User: The site on 4a-hydroxytetrahydrobiopterin dehydratase sets a mixed problem. A helical face places greasy side chains among charged and polar ones, and beside it runs a strand with backbone groups free to pair. A binder must bury the first without stranding charge, and line up with the second. Here are the sequences, the binder being a nanobody numbered sequentially along the chain shown.

Target: MNDDFQGWERRDKPPTLFRRFAFAQYAQTRAFLDALSALSEEIQRHPQNINFGTTYVNITIGAVDDTALSAEDEQFAGRIAALAERGE

Starting nanobody: QVQLQESGGGLVQPGGSLRLSCAASGSTSGIKNRGWYRQDPGKGRELVALIANFGMPMYAGSVKGRFTISRDNAKNTVYLEMSSLKPEDTAVYYCNAMRRRRGEPSEDFWGQGTQVTVSS

Predicted complex (target, then binder):
Amino acid sequence: MNDDFQGWERRDKPPTLFRRFAFAQYAQTRAFLDALSALSEEIQRHPQNINFGTTYVNITIGAVDDTALSAEDEQFAGRIAALAERGE
Amino acid sequence: QVQLQESGGGLVQPGGSLRLSCAASGSTSGIKNRGWYRQDPGKGRELVALIANFGMPMYAGSVKGRFTISRDNAKNTVYLEMSSLKPEDTAVYYCNAMRRRRGEPSEDFWGQGTQVTVSS
């Protein structure tokens, strides 16, 4: 896995993918959080960590231990990025 | 339709703790995210925390580590446990529920608000 995976930063200790999503205004940030919740419920997965401000959401994907990133983690990361592109 | 009732606000000293509750009643079918907002006088409402239907919490950076959102589905109630309170947490806190139905725009429902004041 590259250090940069489809706009996500690969981190070590533990192996995770991190991305900060930026939005023009609060309405877009809230719409993204709602869409993320719907996607997470649909696929029965959720990020390890989600925190936000008025115009951003920080997301960490991966386990809290040394468990390696899976193909499902990478697919999840890709689907999350797609939500941001649609939720202008 | 959907009625939301907040309770638990009040006056506390800095460093203190409060627990807010938000009970939902009425036609609650389709409710997804539940959350808390807060509002200072003269400002817009600020999202503080959300909890997804399946229990996943999401927090504003300014409150992470100090606030905990949770839900009790049997009571249709969402809680906000607030600790290490600071004067800047002073605000009216509103609970929120978002309903999503297929083919319709999302709807937001709001409580009447409960005052939290953090002052020495």
């Amino acid at each position: 896995m590259n250090d940069d995976f489809q706009g996500w930063e690969r981190r070590d200790k533990p192996p995770t993918l991190f991305r900060r999503f930026a939005f023009a205004q609060y309405a877009q940030t809230r719409a993204f959080l709602d869409a993320l919740s719907a996607l997470s419920e649909e696929i029965q997965r959720h990020p390890q960590n989600i925190n936000f401000g008025t115009t951003y959401v920080n997301i960490t994907i991966g386990a809290v231990d040394d468990t390696a990133l899976s193909a499902e983690d990478e697919q999840f990361a890709g689907r999350i990025a797609a939500l941001a592109e649609r939720g202008e | 339709q959907v009625q939301l009732q907040e309770s638990g606000g009040g006056l506390v000293q800095p460093g203190g703790s409060l627990r807010l509750s938000c009970a939902a009643s009425g036609s609650t079918s389709g409710i997804k995210n539940r959350g808390w907002y807060r509002q200072d006088p003269g400002k817009g409402r600020e999202l503080v925390a959300l909890i997804a239907n399946f229990g996943m919490p999401m927090y504003a950076g300014s409150v992470k580590g100090r606030f905990t959102i949770s839900r009790d589905n049997a009571k249709n109630t969402v809680y906000l446990e607030m600790s290490s309170l600071k004067p800047e947490d002073t605000a009216v806190y509103y609970c929120n529920a978002m309903r999503r139905r297929r083919g319709e725009p999302s709807e937001d429902f709001w409580g009447q608000g409960t005052q939290v004041t953090v002052s020495s």

What holds the starting complex together?

Advisor: Everything here is computed: the structures are modelled, and each effect on binding is presumably a sensible guess by a structure prediction model, not a measurement.

In the starting model, the binder's Tyr59 and Gly61 pair backbone to backbone with the target's Phe52. The binder's Leu50, Met56 and Met58 cover the target's Leu33, Ile50 and Phe52, while binder Phe54 lies over target Ser40, Glu41 and His46. Binder Asn33 hydrogen-bonds to target Asp34 and Ser37, and binder Asp108 forms a salt bridge with target Arg30. This design is the first parent.

User: Trial 1 combines Asn33→Asp in CDR1 with Asn96→Glu in CDR3. What happens?

Advisor: The pair is expected to reduce affinity greatly, so the parent stays. Asn33 hydrogen-bonds to the target's Asp34 and Ser37, and Asn96 only grazes target Arg30. With both mutations, the model finds no reliable placement. A likely factor is repulsion between a new acid at 33 and the target's Asp34, but the two changes aren't separated.

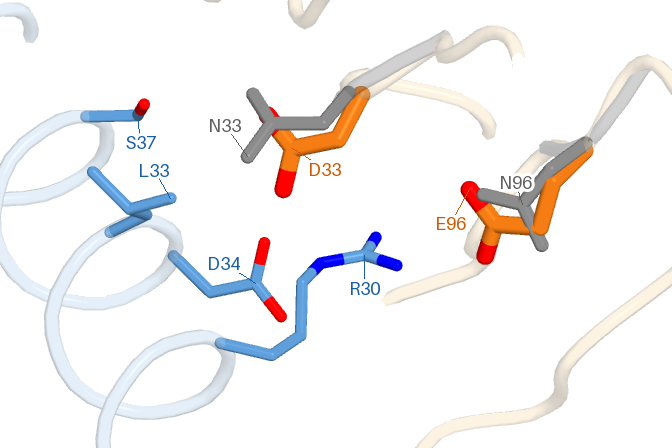
Asn33→Asp and Asn96→Glu laid onto the parent's pose, near target Arg30, Leu33, Asp34 and Ser37; old side chains are gray, new ones orange and target residues blue. Each close-up shows one of several predicted models, with close polar atoms joined by dashes; the description keeps to bonds found in a majority of the models.

User: Trial 2 is Phe54→Gly, in CDR2. Does the loop need that ring?

Advisor: In this parent it seems to: the mutation is expected to reduce affinity greatly, and it is not kept. Phe54 covers the target's Ser40, Glu41 and His46. Gly54 keeps only a hydrogen bond from its own backbone to target Glu41. The probable cost is the lost aromatic surface.

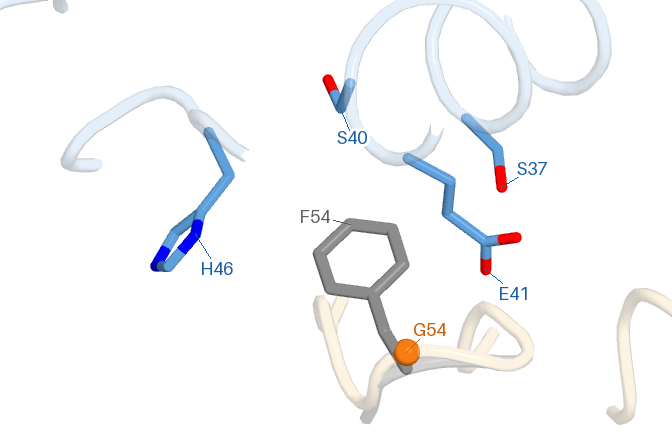
Phe54→Gly beside target Ser37, Ser40, Glu41 and His46.

User: Trial 3 is Tyr59→Ile, at the end of CDR2 where the binder meets the target's strand. What does that do?

Advisor: It is expected to enhance affinity, and Ile59 is carried forward in the new parent. The backbone pairing with the target's Phe52 survives and now also reaches target Ile50, although binder Lys64 loses its hydrogen bond to target Asn49. One plausible reason is that isoleucine, branched close to the backbone, suits an extended strand.

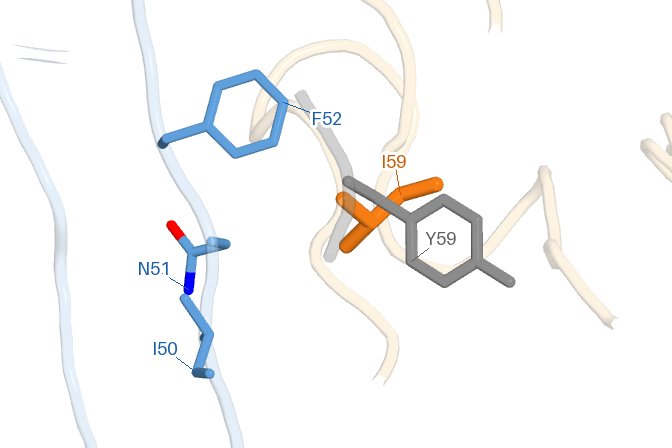
Tyr59→Ile alongside target Ile50, Asn51 and Phe52.

User: Trial 4 changes two CDR2 methionines, Met56→Phe and Met58→Val. How does the new parent take it?

Advisor: A large reduction in affinity is expected, and both methionines remain. In the parent, Met56 touches the target's Leu36, Ser37, Ser40, His46 and Ile50, while Met58 covers target Leu33, Ile50 and Phe52. The double mutant has no dependable pose. Perhaps a rigid ring and a short branched chain can't fill the space of two flexible methionines, though the trial can't say which change matters more.

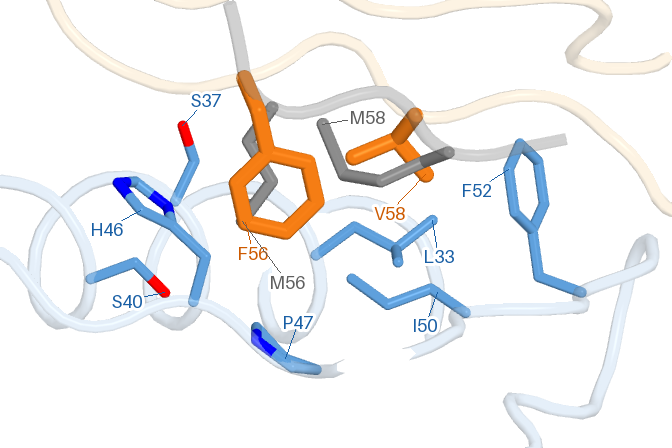
Met56→Phe and Met58→Val near target Leu33, Ser37, Ser40, His46, Pro47, Ile50 and Phe52.

User: Trial 5 returns to CDR1 with Asn33→His. Is histidine a fair swap for asparagine?

Advisor: Not by this prediction: it is expected to reduce affinity, and Asn33 stays. Yet the contacts look richer. Asn33 hydrogen-bonds to the target's Asp34 alone, whereas His33 bonds to and packs against both Asp34 and Ser37. The contacts therefore don't explain the result, a reminder that more of them need not mean tighter predicted binding.

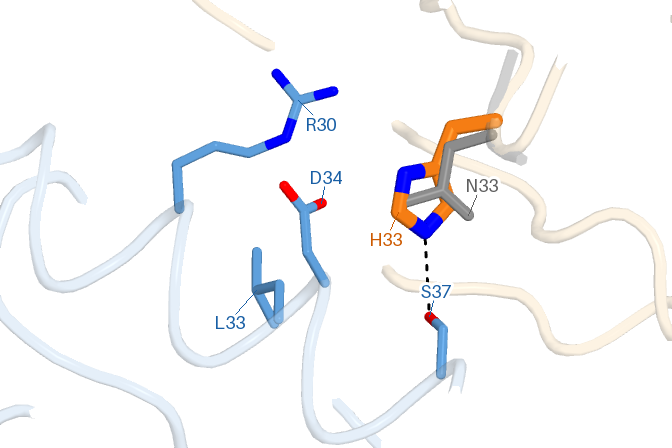
Asn33→His facing target Arg30, Leu33, Asp34 and Ser37.

User: Trial 6 makes two CDR2 positions more polar, with Leu50→Ser and Phe54→Tyr. The outcome?

Advisor: Affinity is expected to fall greatly, so neither mutation is kept. Leu50 packs against the target's Arg30 and Leu33, and Phe54 against target Ser40, Glu41 and His46. No trustworthy pose emerges for the pair. Serine gives up most of leucine's greasy surface, which may contribute, but the share due to Tyr54 is unknown.

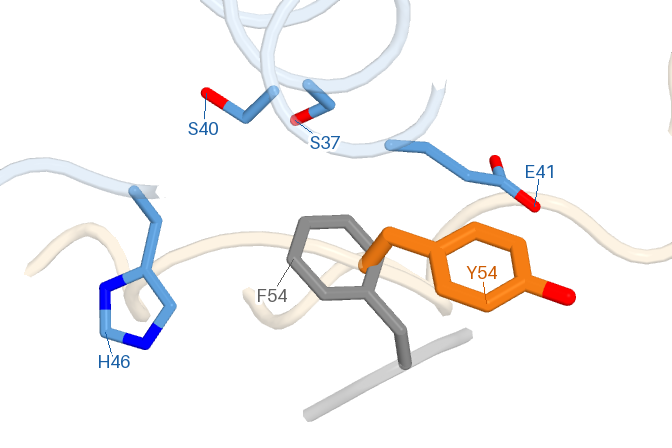
Phe54→Tyr laid onto the parent's pose, near target Ser37, Ser40, Glu41 and His46.

User: Trial 7 enlarges two side chains, Asn33→Gln in CDR1 and Ala52→Tyr in CDR2. Is there space?

Advisor: Apparently not for both, since together they are expected to reduce affinity greatly. The parent is unchanged. Asn33 hydrogen-bonds to the target's Asp34, and small Ala52 lightly meets target Ser37. The model can't place the variant with confidence. Tyrosine's bulk at 52 is a reasonable suspect, not a proven one.

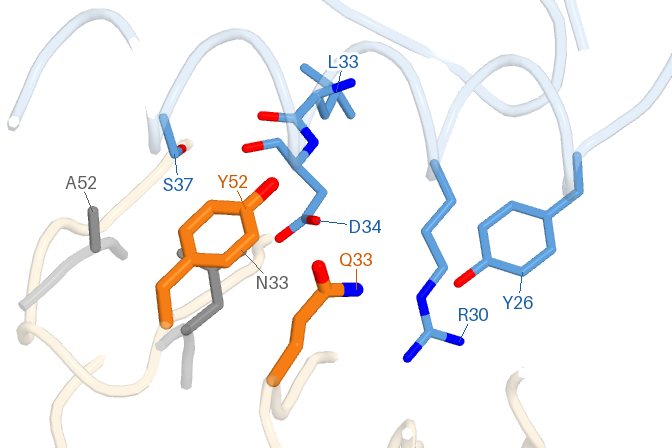
Asn33→Gln and Ala52→Tyr near target Tyr26, Arg30, Leu33, Asp34 and Ser37.

User: Trial 8 rewrites a stretch of CDR2: Phe54→Leu, Met56→Gly and Pro57→Leu. What follows?

Advisor: The triple change is expected to reduce affinity greatly, and all three residues revert. Phe54 covers the target's Ser40, Glu41 and His46; Met56 spans target Leu36 through Ile50; Pro57 brushes Ile50. No reliable interface is predicted afterward. Glycine at 56 removes an entire greasy side chain, a likely part of the loss, though the mutations are not tested singly.

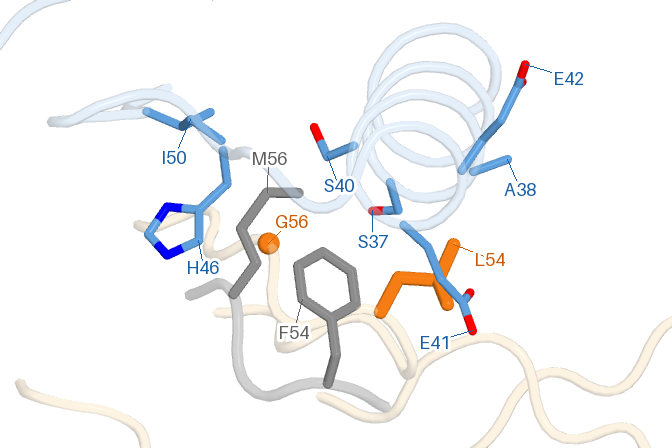
Phe54→Leu and Met56→Gly laid onto the parent's pose, near target Ser37, Ala38, Ser40, Glu41, Glu42, His46 and Ile50.

User: Trial 9 tries Phe54→Gly again, now with Ile59 in the parent and with Arg102→Pro in CDR3. Does the result change?

Advisor: Yes, this time the combination is expected to enhance affinity, and Gly54 and Pro102 join the parent. Phe54's contacts with the target's Ser40, Glu41 and His46 disappear, and Arg102 had no steady target contact to lose. Elsewhere, binder Asn33 gains a hydrogen bond to target Arg30. Proline may stiffen CDR3, but whether it, Ile59 or both make Gly54 acceptable isn't settled.

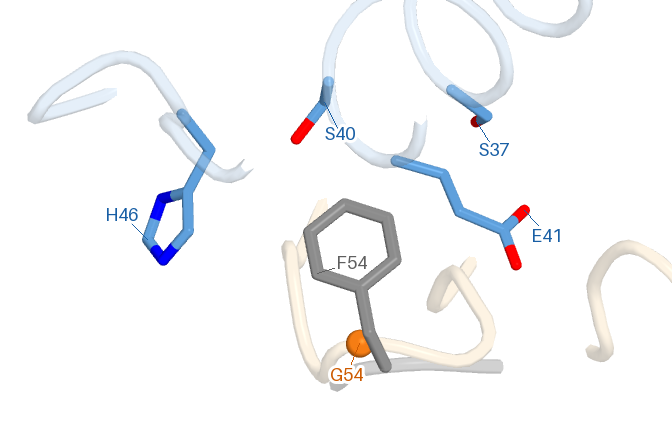
Phe54→Gly near target Ser37, Ser40, Glu41 and His46.

User: Trial 10 is Asn33→Leu, trading a polar CDR1 side chain for a greasy one. Which does the model prefer?

Advisor: Neither: affinity is expected to stay about the same, and the parent keeps Asn33. The hydrogen bonds to the target's Arg30 and Asp34 go, while Leu33 packs against target Asp34 and Ser37. The new packing probably offsets the lost polar contacts.

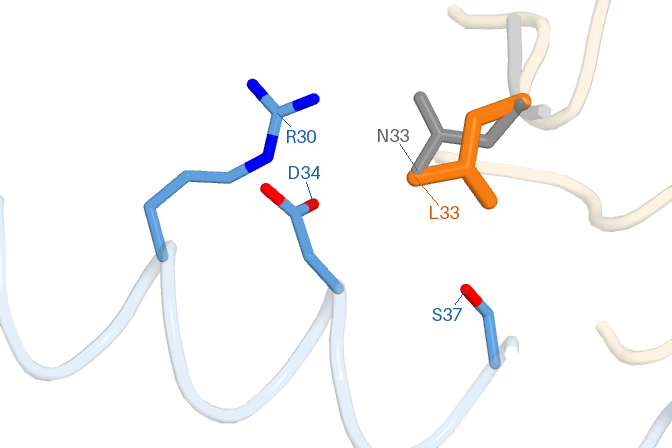
Asn33→Leu facing target Arg30, Asp34 and Ser37.

User: Trial 11 is Asp108→Glu in CDR3, the same charge on a longer arm. What does the extra length do?

Advisor: It is expected to reduce affinity, so Asp108 stays. Asp108 only skims the target's Arg30 in this parent, and Glu108 does form a salt bridge with it. But binder Asn33 exchanges its bond to Arg30 for one to target Ser37, and binder Met98 loses its packing on target Asp34. The new salt bridge may not repay those shifts.

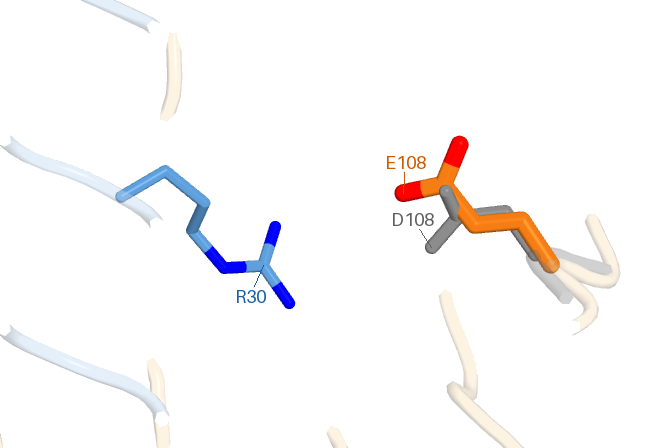
Asp108→Glu beside target Arg30.

User: Trial 12 keeps Asp108→Glu and adds Ala52→Glu and Pro57→Val in CDR2. Do the additions help?

Advisor: No, the trio is expected to reduce affinity greatly, and the parent holds. Ala52 packs against the target's Ser37, and Pro57 lightly touches target His46 and Ile50. The model offers no secure pose. Glu108 alone is already unfavorable, and Glu52 brings negative charge to a face that includes target Asp34 and Glu41. That may add to the damage, but Val57 isn't ruled out.

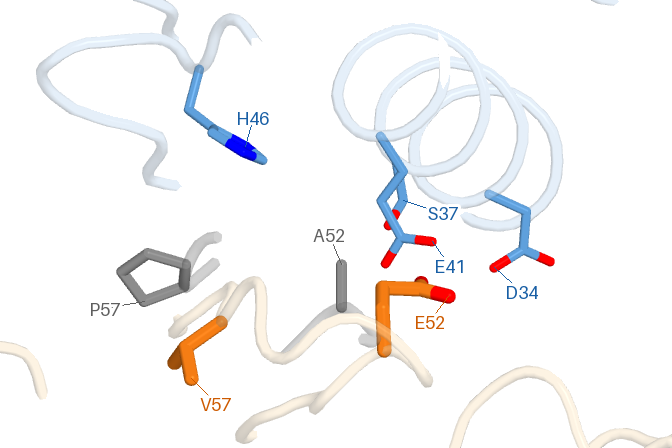
Ala52→Glu and Pro57→Val near target Asp34, Ser37, Glu41 and His46.

User: Trial 13 places two acids, Asn33→Glu in CDR1 and Met98→Glu in CDR3. How do they fare?

Advisor: Together they are expected to reduce affinity greatly, and both are dropped. Asn33 hydrogen-bonds to the target's Arg30 and Asp34, while Met98 packs against the same Asp34. The variant has no convincing pose. Two negative charges close to Asp34 would probably repel it, though either could be the main culprit.

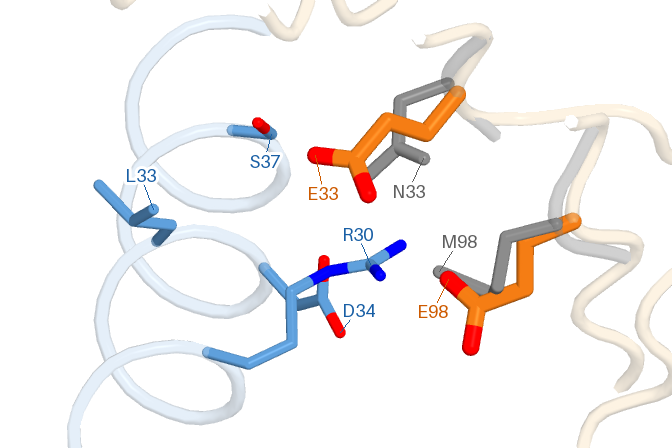
Asn33→Glu and Met98→Glu laid onto the parent's pose, near target Arg30, Leu33, Asp34 and Ser37.

User: Trial 14 is a single CDR2 mutation, Leu50→Phe. Is a larger greasy group welcome?

Advisor: It is expected to reduce affinity greatly, so Leu50 remains. Leucine packs against the target's Arg30 and Leu33, but with Phe50 no pose can be trusted. The ring is probably too bulky for this spot.

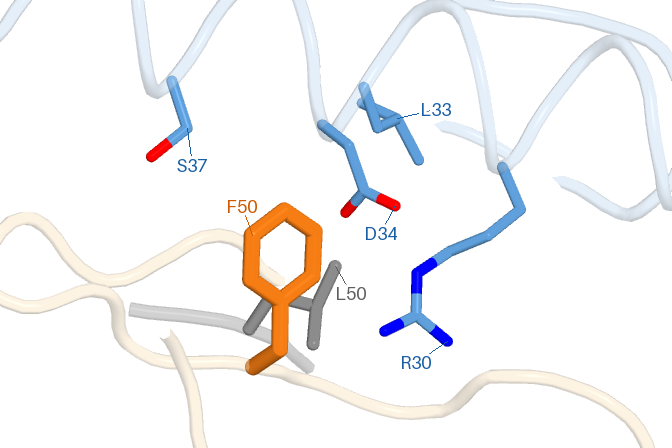
Leu50→Phe near target Arg30, Leu33, Asp34 and Ser37.

User: Trial 15 brings Asn33→Leu back, with Ala52→Thr in CDR2 and Arg100→Gln in CDR3. What does the set do?

Advisor: It is expected to enhance affinity, and all three mutations enter the parent. Thr52 packs against the target's Ser37 and Glu41 and hydrogen-bonds to Glu41, which Ala52 couldn't do through its side chain. Leu33 makes only light contact, and position 100 has no steady one before or after. Binder Tyr37 loses its bond to target Tyr26, and Leu50 its packing on Arg30 and Leu33. Since Leu33 alone is neutral in trial 10, Thr52's new bond is a plausible source of the gain, but Gln100 or the combination could matter.

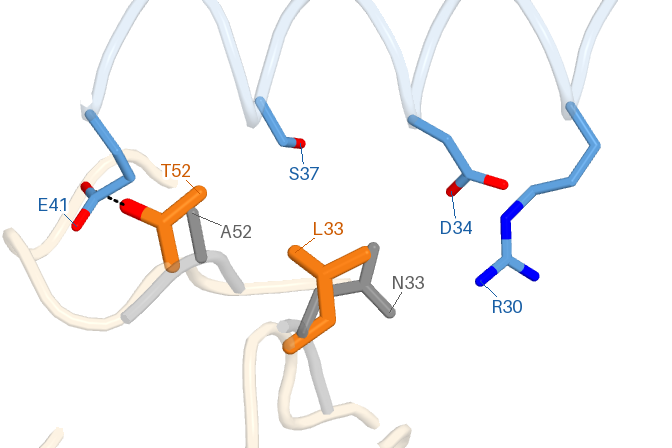
Asn33→Leu and Ala52→Thr near target Arg30, Asp34, Ser37 and Glu41.

User: Trial 16 adds greasy bulk at three places: Leu33→Phe in CDR1, plus Gly55→Leu and Pro57→Phe in CDR2. Does the site take it?

Advisor: A large reduction in affinity is expected, and the parent stands. Leu33 lightly touches the target's Arg30, Asp34 and Ser37; Gly55 and Pro57 sit just as lightly by target His46, with Pro57 also near Ile50. No firm pose results. Crowding is the likely problem, but not one that can be pinned to a single residue.

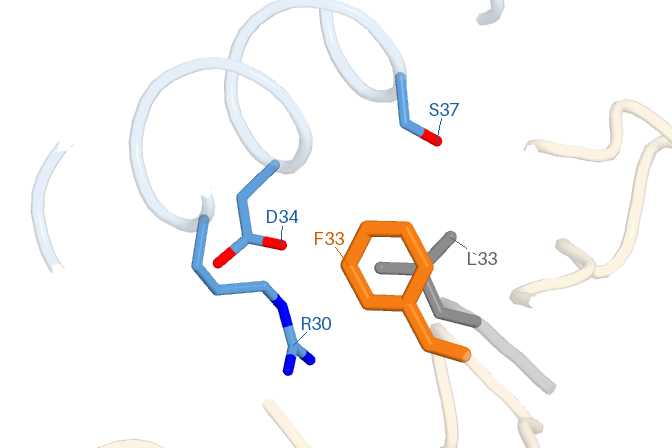
Leu33→Phe facing target Arg30, Asp34 and Ser37.

User: Trial 17 is Met58→Leu in CDR2, one greasy side chain for another. Is that a quiet change?

Advisor: Far from it: the mutation is expected to reduce affinity greatly, and Met58 stays. Met58 packs against the target's Leu33, Ile50 and Phe52, and Leu58 yields no reliable pose. Greasiness is preserved, so shape is the likelier issue: leucine is shorter and branched.

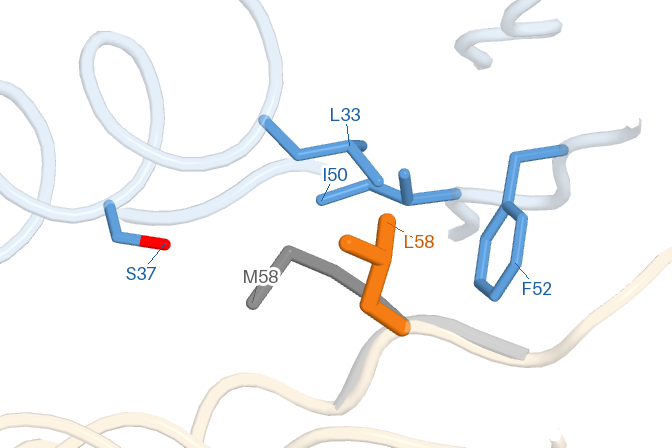
Met58→Leu laid onto the parent's pose, near target Leu33, Ser37, Ile50 and Phe52.

User: Which design leads after all this, and how does it hold the target?

Advisor: The parent from trial 15 does, carrying Leu33, Thr52, Gly54, Ile59, Gln100 and Pro102. It is expected to enhance affinity greatly over the start, with a confidently modelled interface.

Final nanobody: QVQLQESGGGLVQPGGSLRLSCAASGSTSGIKLRGWYRQDPGKGRELVALITNGGMPMIAGSVKGRFTISRDNAKNTVYLEMSSLKPEDTAVYYCNAMRQRPGEPSEDFWGQGTQVTVSS

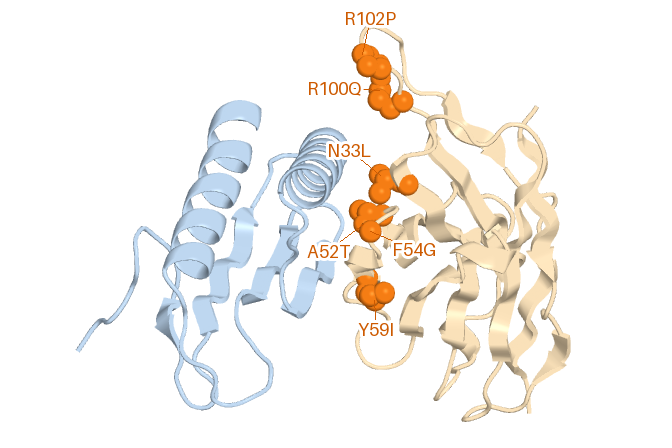
The whole final complex, with the target pale blue, the binder pale orange and the side chains changed from the start shown as orange spheres.

User: So what does this target want from a binder?

Advisor: The predictions favor a CDR2 that does most of the work. Its far end should run along the target's strand: binder Ile59 and Gly61 pair by backbone with target Phe52, Ile59 also with Ile50, and Ile59 is the one gain isolated to a single mutation.

Next come the methionines. Met58 should stay, as even leucine fails there. Met56 spans target Leu36 to Ile50 and is best kept, though its replacements were only tried in company. Leu50 also looks worth keeping: phenylalanine alone fails, and serine fails alongside another change.

Position 52 favors something small that can hydrogen-bond. Thr52 reaches target Glu41 in the best design, while tyrosine and glutamate appear only in failing combinations. Position 54 depends on context: glycine hurts in the first parent but belongs to a gain later, where its backbone again bonds to Glu41 in the final model.

At position 33, asparagine and leucine are roughly equal and histidine is worse. Acids there, facing target Asp34, occur only in strongly unfavorable pairs and are best avoided. At 108, aspartate is favored over glutamate, even though glutamate gains a salt bridge with Arg30. Finally, be wary of added bulk around positions 55 and 57, where every attempt fails, always in combination.